User: The target is the META domain-containing protein, putative heat shock protein HslJ, from Campylobacter avium.

Target sequence: MLKKLTLCLFALLFITSCAKNTSELSSEKEKSVLATYELSVMKINNKSIKVPKGFEIILFDDNTLSYKGCNVGFGSYQKSDSEISVQISGLTRKMCEKNLMDLENTFVGAFRGEFKTQTSGKNISFINKNSNFFFNILEK

Starting nanobody, numbered sequentially: QVQLQESGGGLVQAGGSLRLSCAASGSTYRIYAMGWYRQAPGKQREFVAISAIRITDMAGSVKGRFTISRDNAKNTVYLQMNSLEPEDTAVYYCNVFYPFGEYWGQGTQVTVSA

Modelled complex:
Amino acid sequence: MLKKLTLCLFALLFITSCAKNTSELSSEKEKSVLATYELSVMKINNKSIKVPKGFEIILFDDNTLSYKGCNVGFGSYQKSDSEISVQISGLTRKMCEKNLMDLENTFVGAFRGEFKTQTSGKNISFINKNSNFFFNILEK
Amino acid sequence: QVQLQESGGGLVQAGGSLRLSCAASGSTYRIYAMGWYRQAPGKQREFVAISAIRITDMAGSVKGRFTISRDNAKNTVYLQMNSLEPEDTAVYYCNVFYPFGEYWGQGTQVTVSA
């Protein structure tokens, strides 16, 4: 009689406590830069938009990325030989000149999801159905 | 749940200094960025500073007077505020980015008297 009720209560408690501690073992490791790309042109729905210097993304070896343009952005990526998936999950809310804000909003709004990559010399493009992003590859 | 503990606000005379602290707890995921915003009475919240991996940025109005730094071992961001002016009077909010979302502190009052 008592054995069946006791077993159910302990099983529920074990499920909730097992998940707490696995992420505490993550070590903070110094991140290395894998690549720095400066955005030069966006083509969004066949409309080309020239981008002034200073819009950059930085890819780190732990699959995180940083963005700097008008604001600073933070996110993640997953890269294979000819494909990349990107996500910017946070962005500062600095008030910048309107043209720069509009360019940044356009970039951040479209720079998400899966892209095919094409590298040629010191250039790399991220291409999907609706968007093409052209970058200059900067030295590490 | 993620919790942000802000401290270091207060009253100071113009030309003085304060150091704000914000400690993040309640998660072991990496923090992408930690920063500060401020809101003066009757104004919109405005950007002050951010510290991310290999990137720092400061608002133009505080550049040269304020310094942001981070202690990653303690998940704590600091704002060193020097040469304070009455126009710096505001509630200062800690802002923290995790992979899963953005979090805000409750705010700490900074008052700079003339």

All structures and binding effects discussed here are inferred by computation, not measured.

In the first trial, how do T28Y in CDR1 and D57Y in CDR2 affect binding strength?

Expert: Predicted strength falls sharply. The binder's T28 only grazes target E24, while D57 forms salt bridges with target K68 and K94. The variant cannot be placed reliably. Losing the negative charge is a plausible cause, though the changes are not separated.

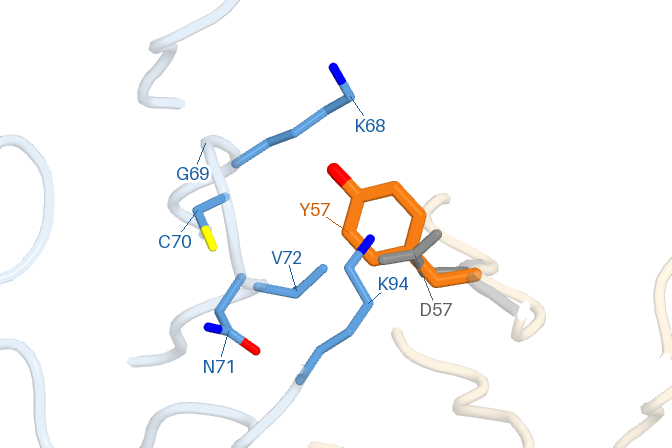
D57Y near target K68, V72 and K94, with the old side chain gray, the new one orange and target residues blue. Throughout, dashed lines are the polar contacts of just the one model drawn; the discussion ignores those that don't recur across predictions.

User: What happens to binding with Y32R in CDR1 and A52L in CDR2?

Expert: It probably deteriorates. Both positions keep touching target F74, R32 adds a hydrogen bond to target S89, and L52 reaches V72. However, binder I55 loses target V72 and binder F97 loses G90, so one of the new side chains may disturb the fit.

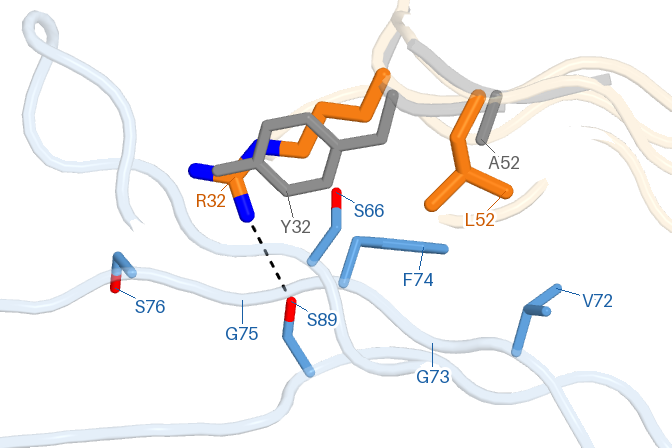
Y32R and A52L near target V72, F74 and S89.

User: Should I expect D57W to boost binding?

Expert: No, expect a steep decline. No dependable binding arrangement emerges. Tryptophan is bulky and uncharged, so it cannot replace the aspartate's salt bridges to target K68 and K94.

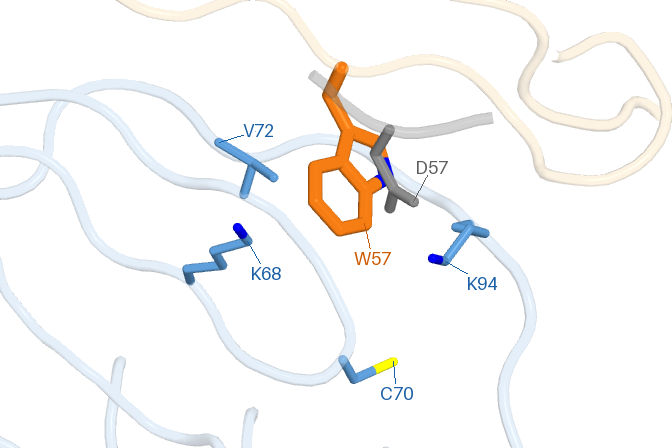
D57W near target K68 and K94.

User: Does Y98T in CDR3 strengthen the hold on the target?

Expert: Yes, predicted binding strengthens, making this the current lead. Neither residue touches the target steadily, so the effect looks indirect. The neighboring F97 gains target L91 and T92, while binder R54 loses its hydrogen bond to the backbone of target K31.

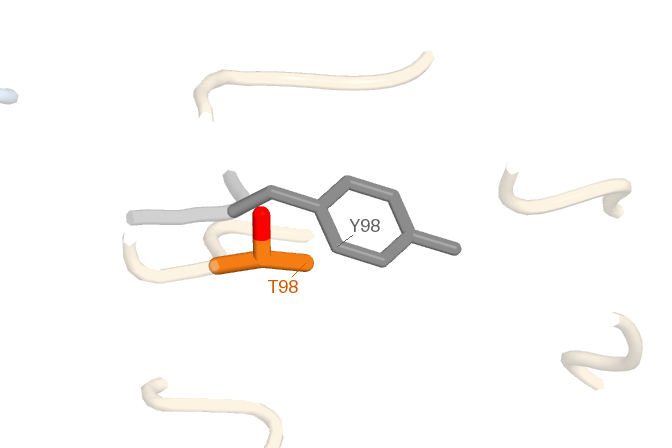
Y98T, with no target residue close enough to be drawn.

User: Is I50P in CDR2 likely to gain or lose affinity?

Expert: It is likely to lose a great deal. Binder I50 rests against target F74 and T92, and with proline the model finds no convincing complex. Proline probably removes nonpolar surface and distorts the local backbone.

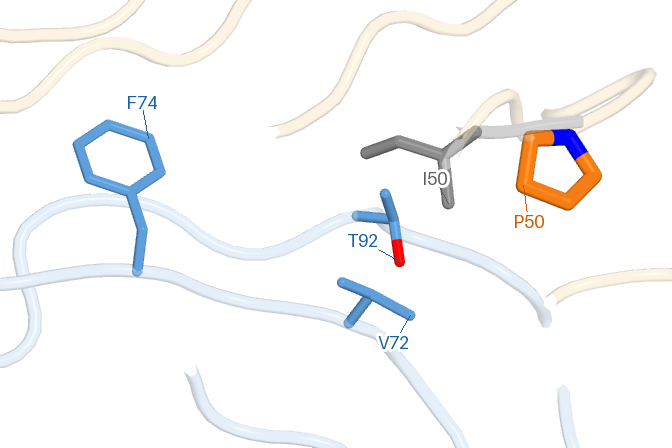
I50P near target V72, F74 and T92.

User: Identify the impact of F97L in CDR3.

Expert: Predicted binding strength drops heavily. The binder's F97 lies across target F74, G90, L91 and T92, whereas the leucine variant has no reliable placement. A shorter, branched side chain may fail to span this patch.

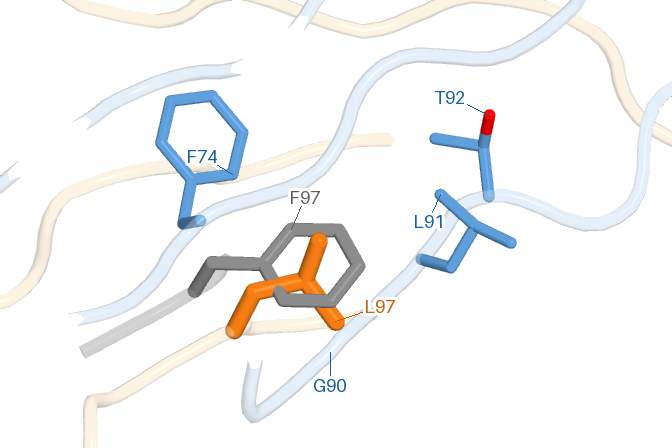
F97L near target F74, G90, L91 and T92.

User: What happens when CDR2 carries I55P?

Expert: Binding probably worsens. Proline retains isoleucine's contacts with target K68 and V72 but loses I58. Binder R54 trades target V33 for I58 and gains a backbone hydrogen bond to S66, while binder D57 gains V72. These adjustments apparently cannot make up for the isoleucine.

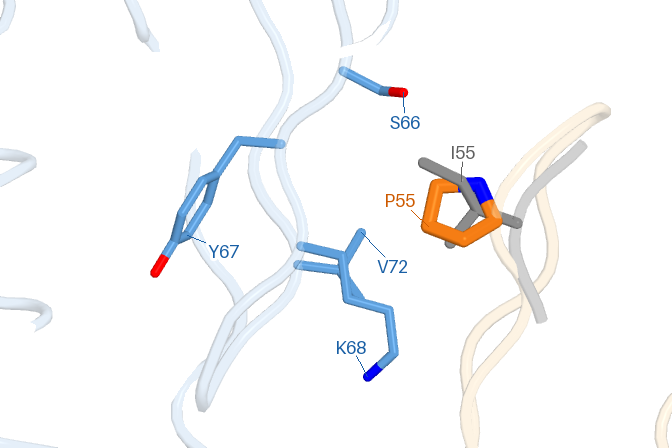
I55P near target S66, Y67, K68 and V72, with the old binder laid onto the new pose.

User: Should I expect a boost from Y32R alone?

Expert: Yes, a boost is likely, and it joins Y98T in the current lead. Arginine keeps tyrosine's contacts with target T64 and F74 and adds hydrogen bonds to the target backbone at L65 and G75. These seem to outweigh the like charge of nearby target K31. That casts suspicion on A52L in the earlier pair, although that design lacked Y98T.

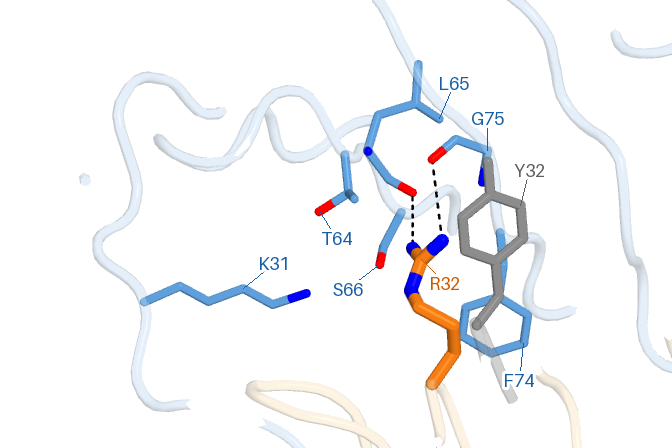
Y32R near target K31, T64, L65, F74 and G75.

User: Does I53P in CDR2 tighten binding?

Expert: No, predicted binding stays roughly level, so it is not kept. Proline touches target K31 and F60 as isoleucine does. Binder I55 gains target S66, perhaps offsetting the loss of binder R30's salt bridge to D62 and R32's hydrogen bond to L65.

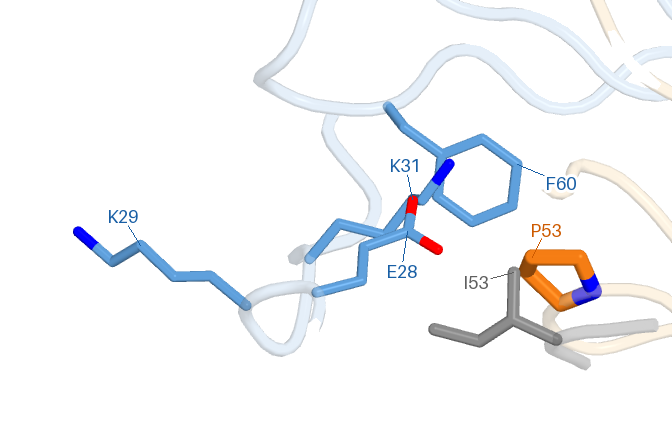
I53P near target K31 and F60.

User: Assess whether I53P together with F97M gains or loses affinity.

Expert: It likely gains, and both enter the current lead. M97 keeps phenylalanine's contacts with target F74, G90 and L91, though not T92. P53 adds a backbone hydrogen bond to target S66, binder I55 gains S66 and Y67, and binder M58 forms a backbone hydrogen bond with K94. Binder R30 loses target D62, and R32 loses T64 and L65.

Since I53P alone is neutral, the long, flexible methionine may let CDR2 settle better, but F97M is untested without the proline.

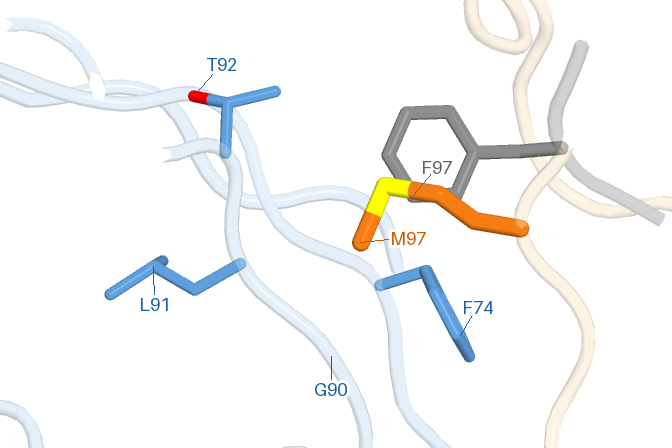
F97M near target F74, G90, L91 and T92.

User: What is the impact of Y29S in CDR1?

Expert: Predicted strength is essentially unaffected, and the change is not kept. Neither tyrosine nor serine makes lasting contact with the target, so little seems to depend on this side chain.

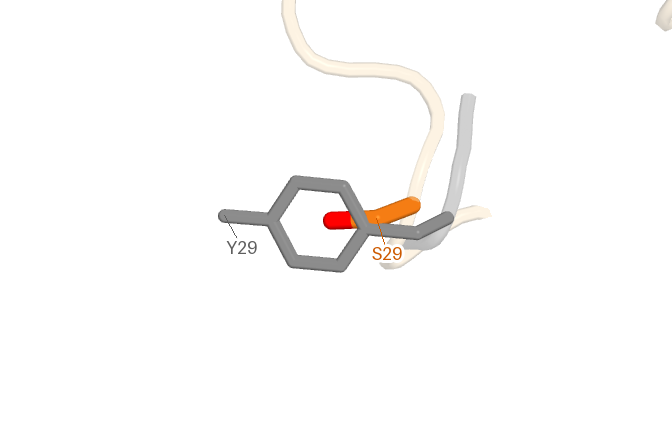
Y29S, with no target residue close enough to be drawn.

User: What happens to binding with P53V?

Expert: It probably deteriorates. Valine still touches target K31 and F60, but the backbone hydrogen bond to S66 disappears. Alongside M97, proline's ring may hold the loop in a shape that presents its carbonyl to that serine.

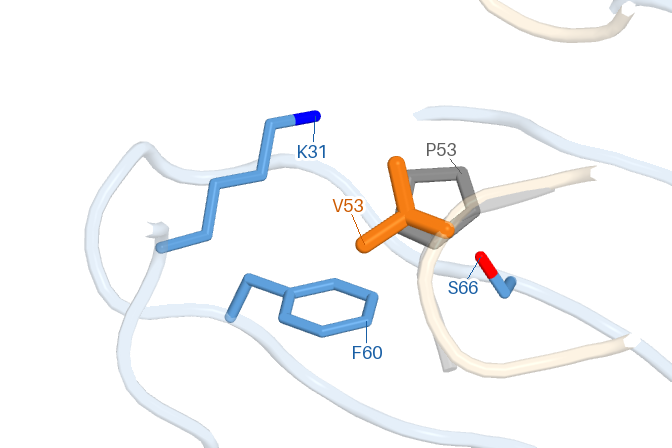
P53V near target K31, F60 and S66.

User: Should I expect a boost from A52Y with E102Q in CDR3?

Expert: No, expect a large decline. Y52 presses on target V72, which alanine only brushes. Q102 loses the salt bridge to target R93 and merely skims G90 and L91. The binder shifts, with I50 losing target T92, P53 its bond to S66, and R54 its contact with F60. Crowding, the missing charge or both could be responsible.

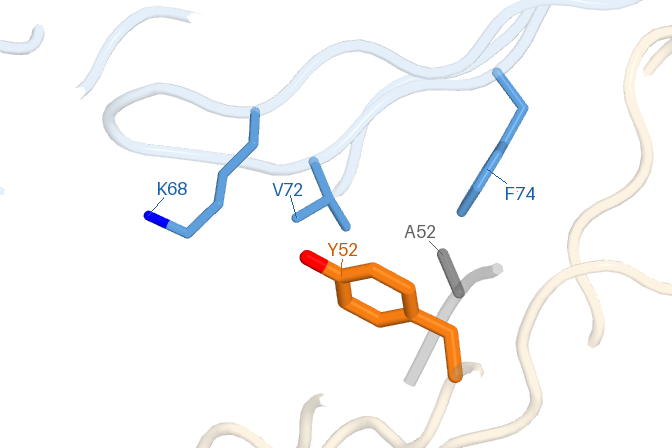
A52Y near target K68, V72 and F74.

User: Does D57I strengthen the binder's hold?

Expert: No, predicted binding gets much weaker, with no trustworthy fit. In the current lead, D57 touches target K68 and forms a salt bridge with K94. Every uncharged replacement tried here fares badly, suggesting that these lysines favor an acidic partner.

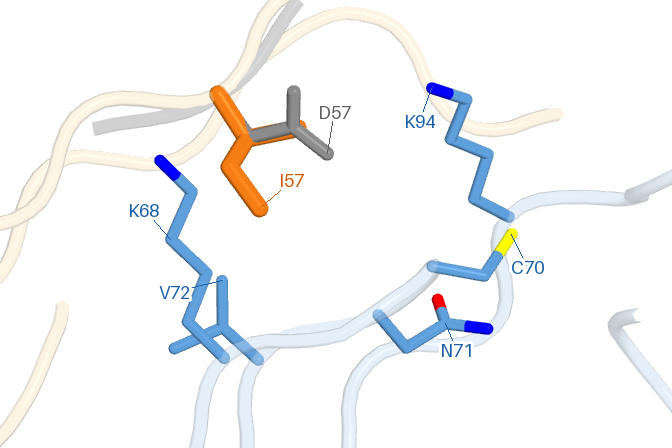
D57I near target K68, V72 and K94.

User: Is P53N with P99K in CDR3 likely to gain or lose affinity?

Expert: It is likely to lose substantially. N53 keeps target K31 and F60 and hydrogen bonds to K31 and S66, but K99 only grazes target F74, where P99 sits snugly. Binder A33 gains F74 and R54 gains a salt bridge to target E30, while binder I55, D57 and M58 lose Y67, K68 and K94, respectively. Removing the prolines may loosen both loops, though neither change can be singled out.

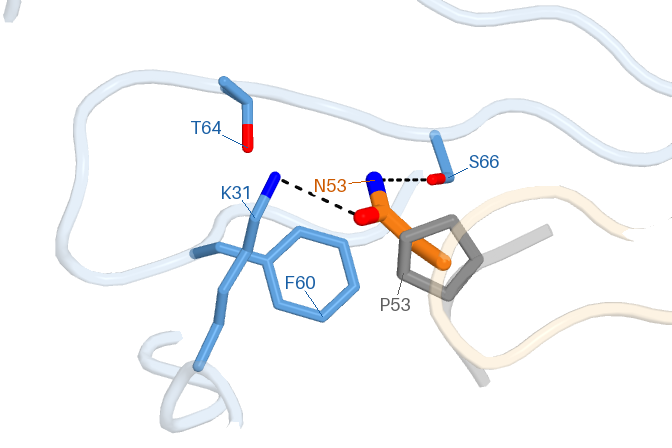
P53N near target K31, F60 and S66.

User: Identify the impact of A52V.

Expert: Predicted binding strength increases, and it joins the current lead. Valine turns alanine's faint touch on target V72 into firm contact, and binder A33 gains F74. Binder D57 loses target K68, and M58 loses its bond to K94. Valine probably fills a small gap that leucine or tyrosine may overfill, although those appear only alongside other changes.

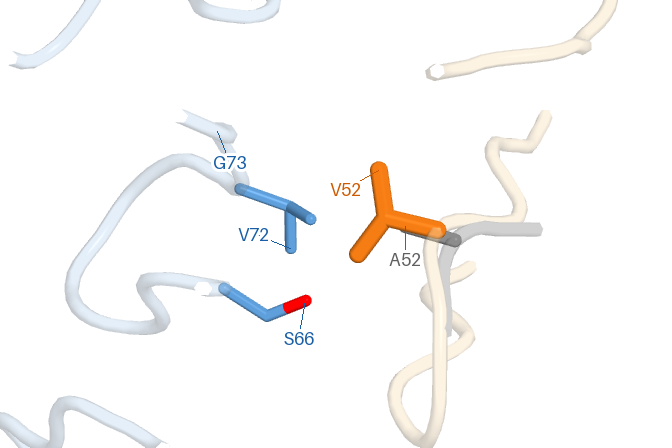
A52V near target S66, V72 and G73.

User: Which design is best overall, and what does this target want?

Expert: The best carries Y32R, A52V, I53P, F97M and Y98T. It is predicted to bind far better than the start, with a confidently modelled interface.

Final sequence: QVQLQESGGGLVQAGGSLRLSCAASGSTYRIRAMGWYRQAPGKQREFVAISVPRITDMAGSVKGRFTISRDNAKNTVYLQMNSLEPEDTAVYYCNVMTPFGEYWGQGTQVTVSA

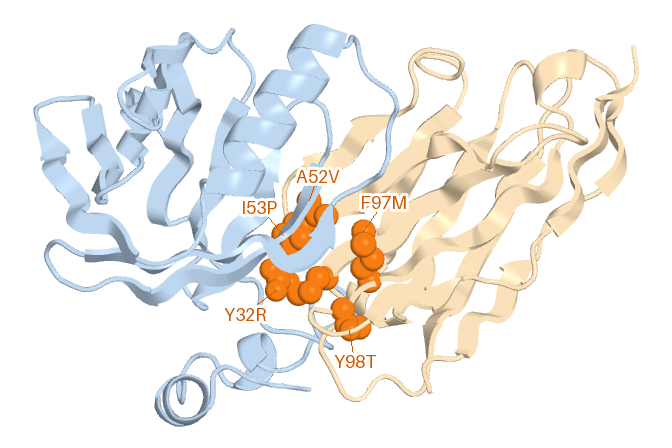
The final complex, with the target pale blue, the binder pale orange and side chains that differ from the start as orange spheres.

The predictions favor nonpolar cover over the target's strand residues V72 and F74. On the binder, that means isoleucine at 50 and 55, a compact valine at 52, and methionine at 97. Arginine suits 32, where it lies against target F74 and bonds to the G75 backbone. With M97 present, proline suits 53, beside target F60 and S66. Threonine is preferred to tyrosine at 98, apparently indirectly.

Around this patch, the predictions favor keeping binder D57 paired with target K94 and, less certainly, E102 with R93. Binder R30 also pairs with target D62, and framework residues Y37 and F47 meet the target's T92 to K94 loop, though none of these is varied.

They disfavor uncharged hydrophobic residues at 57, proline at 50 or 55, leucine at 97 and valine at 53. Paired changes also suggest caution with bulky residues at 52 and with replacing P99.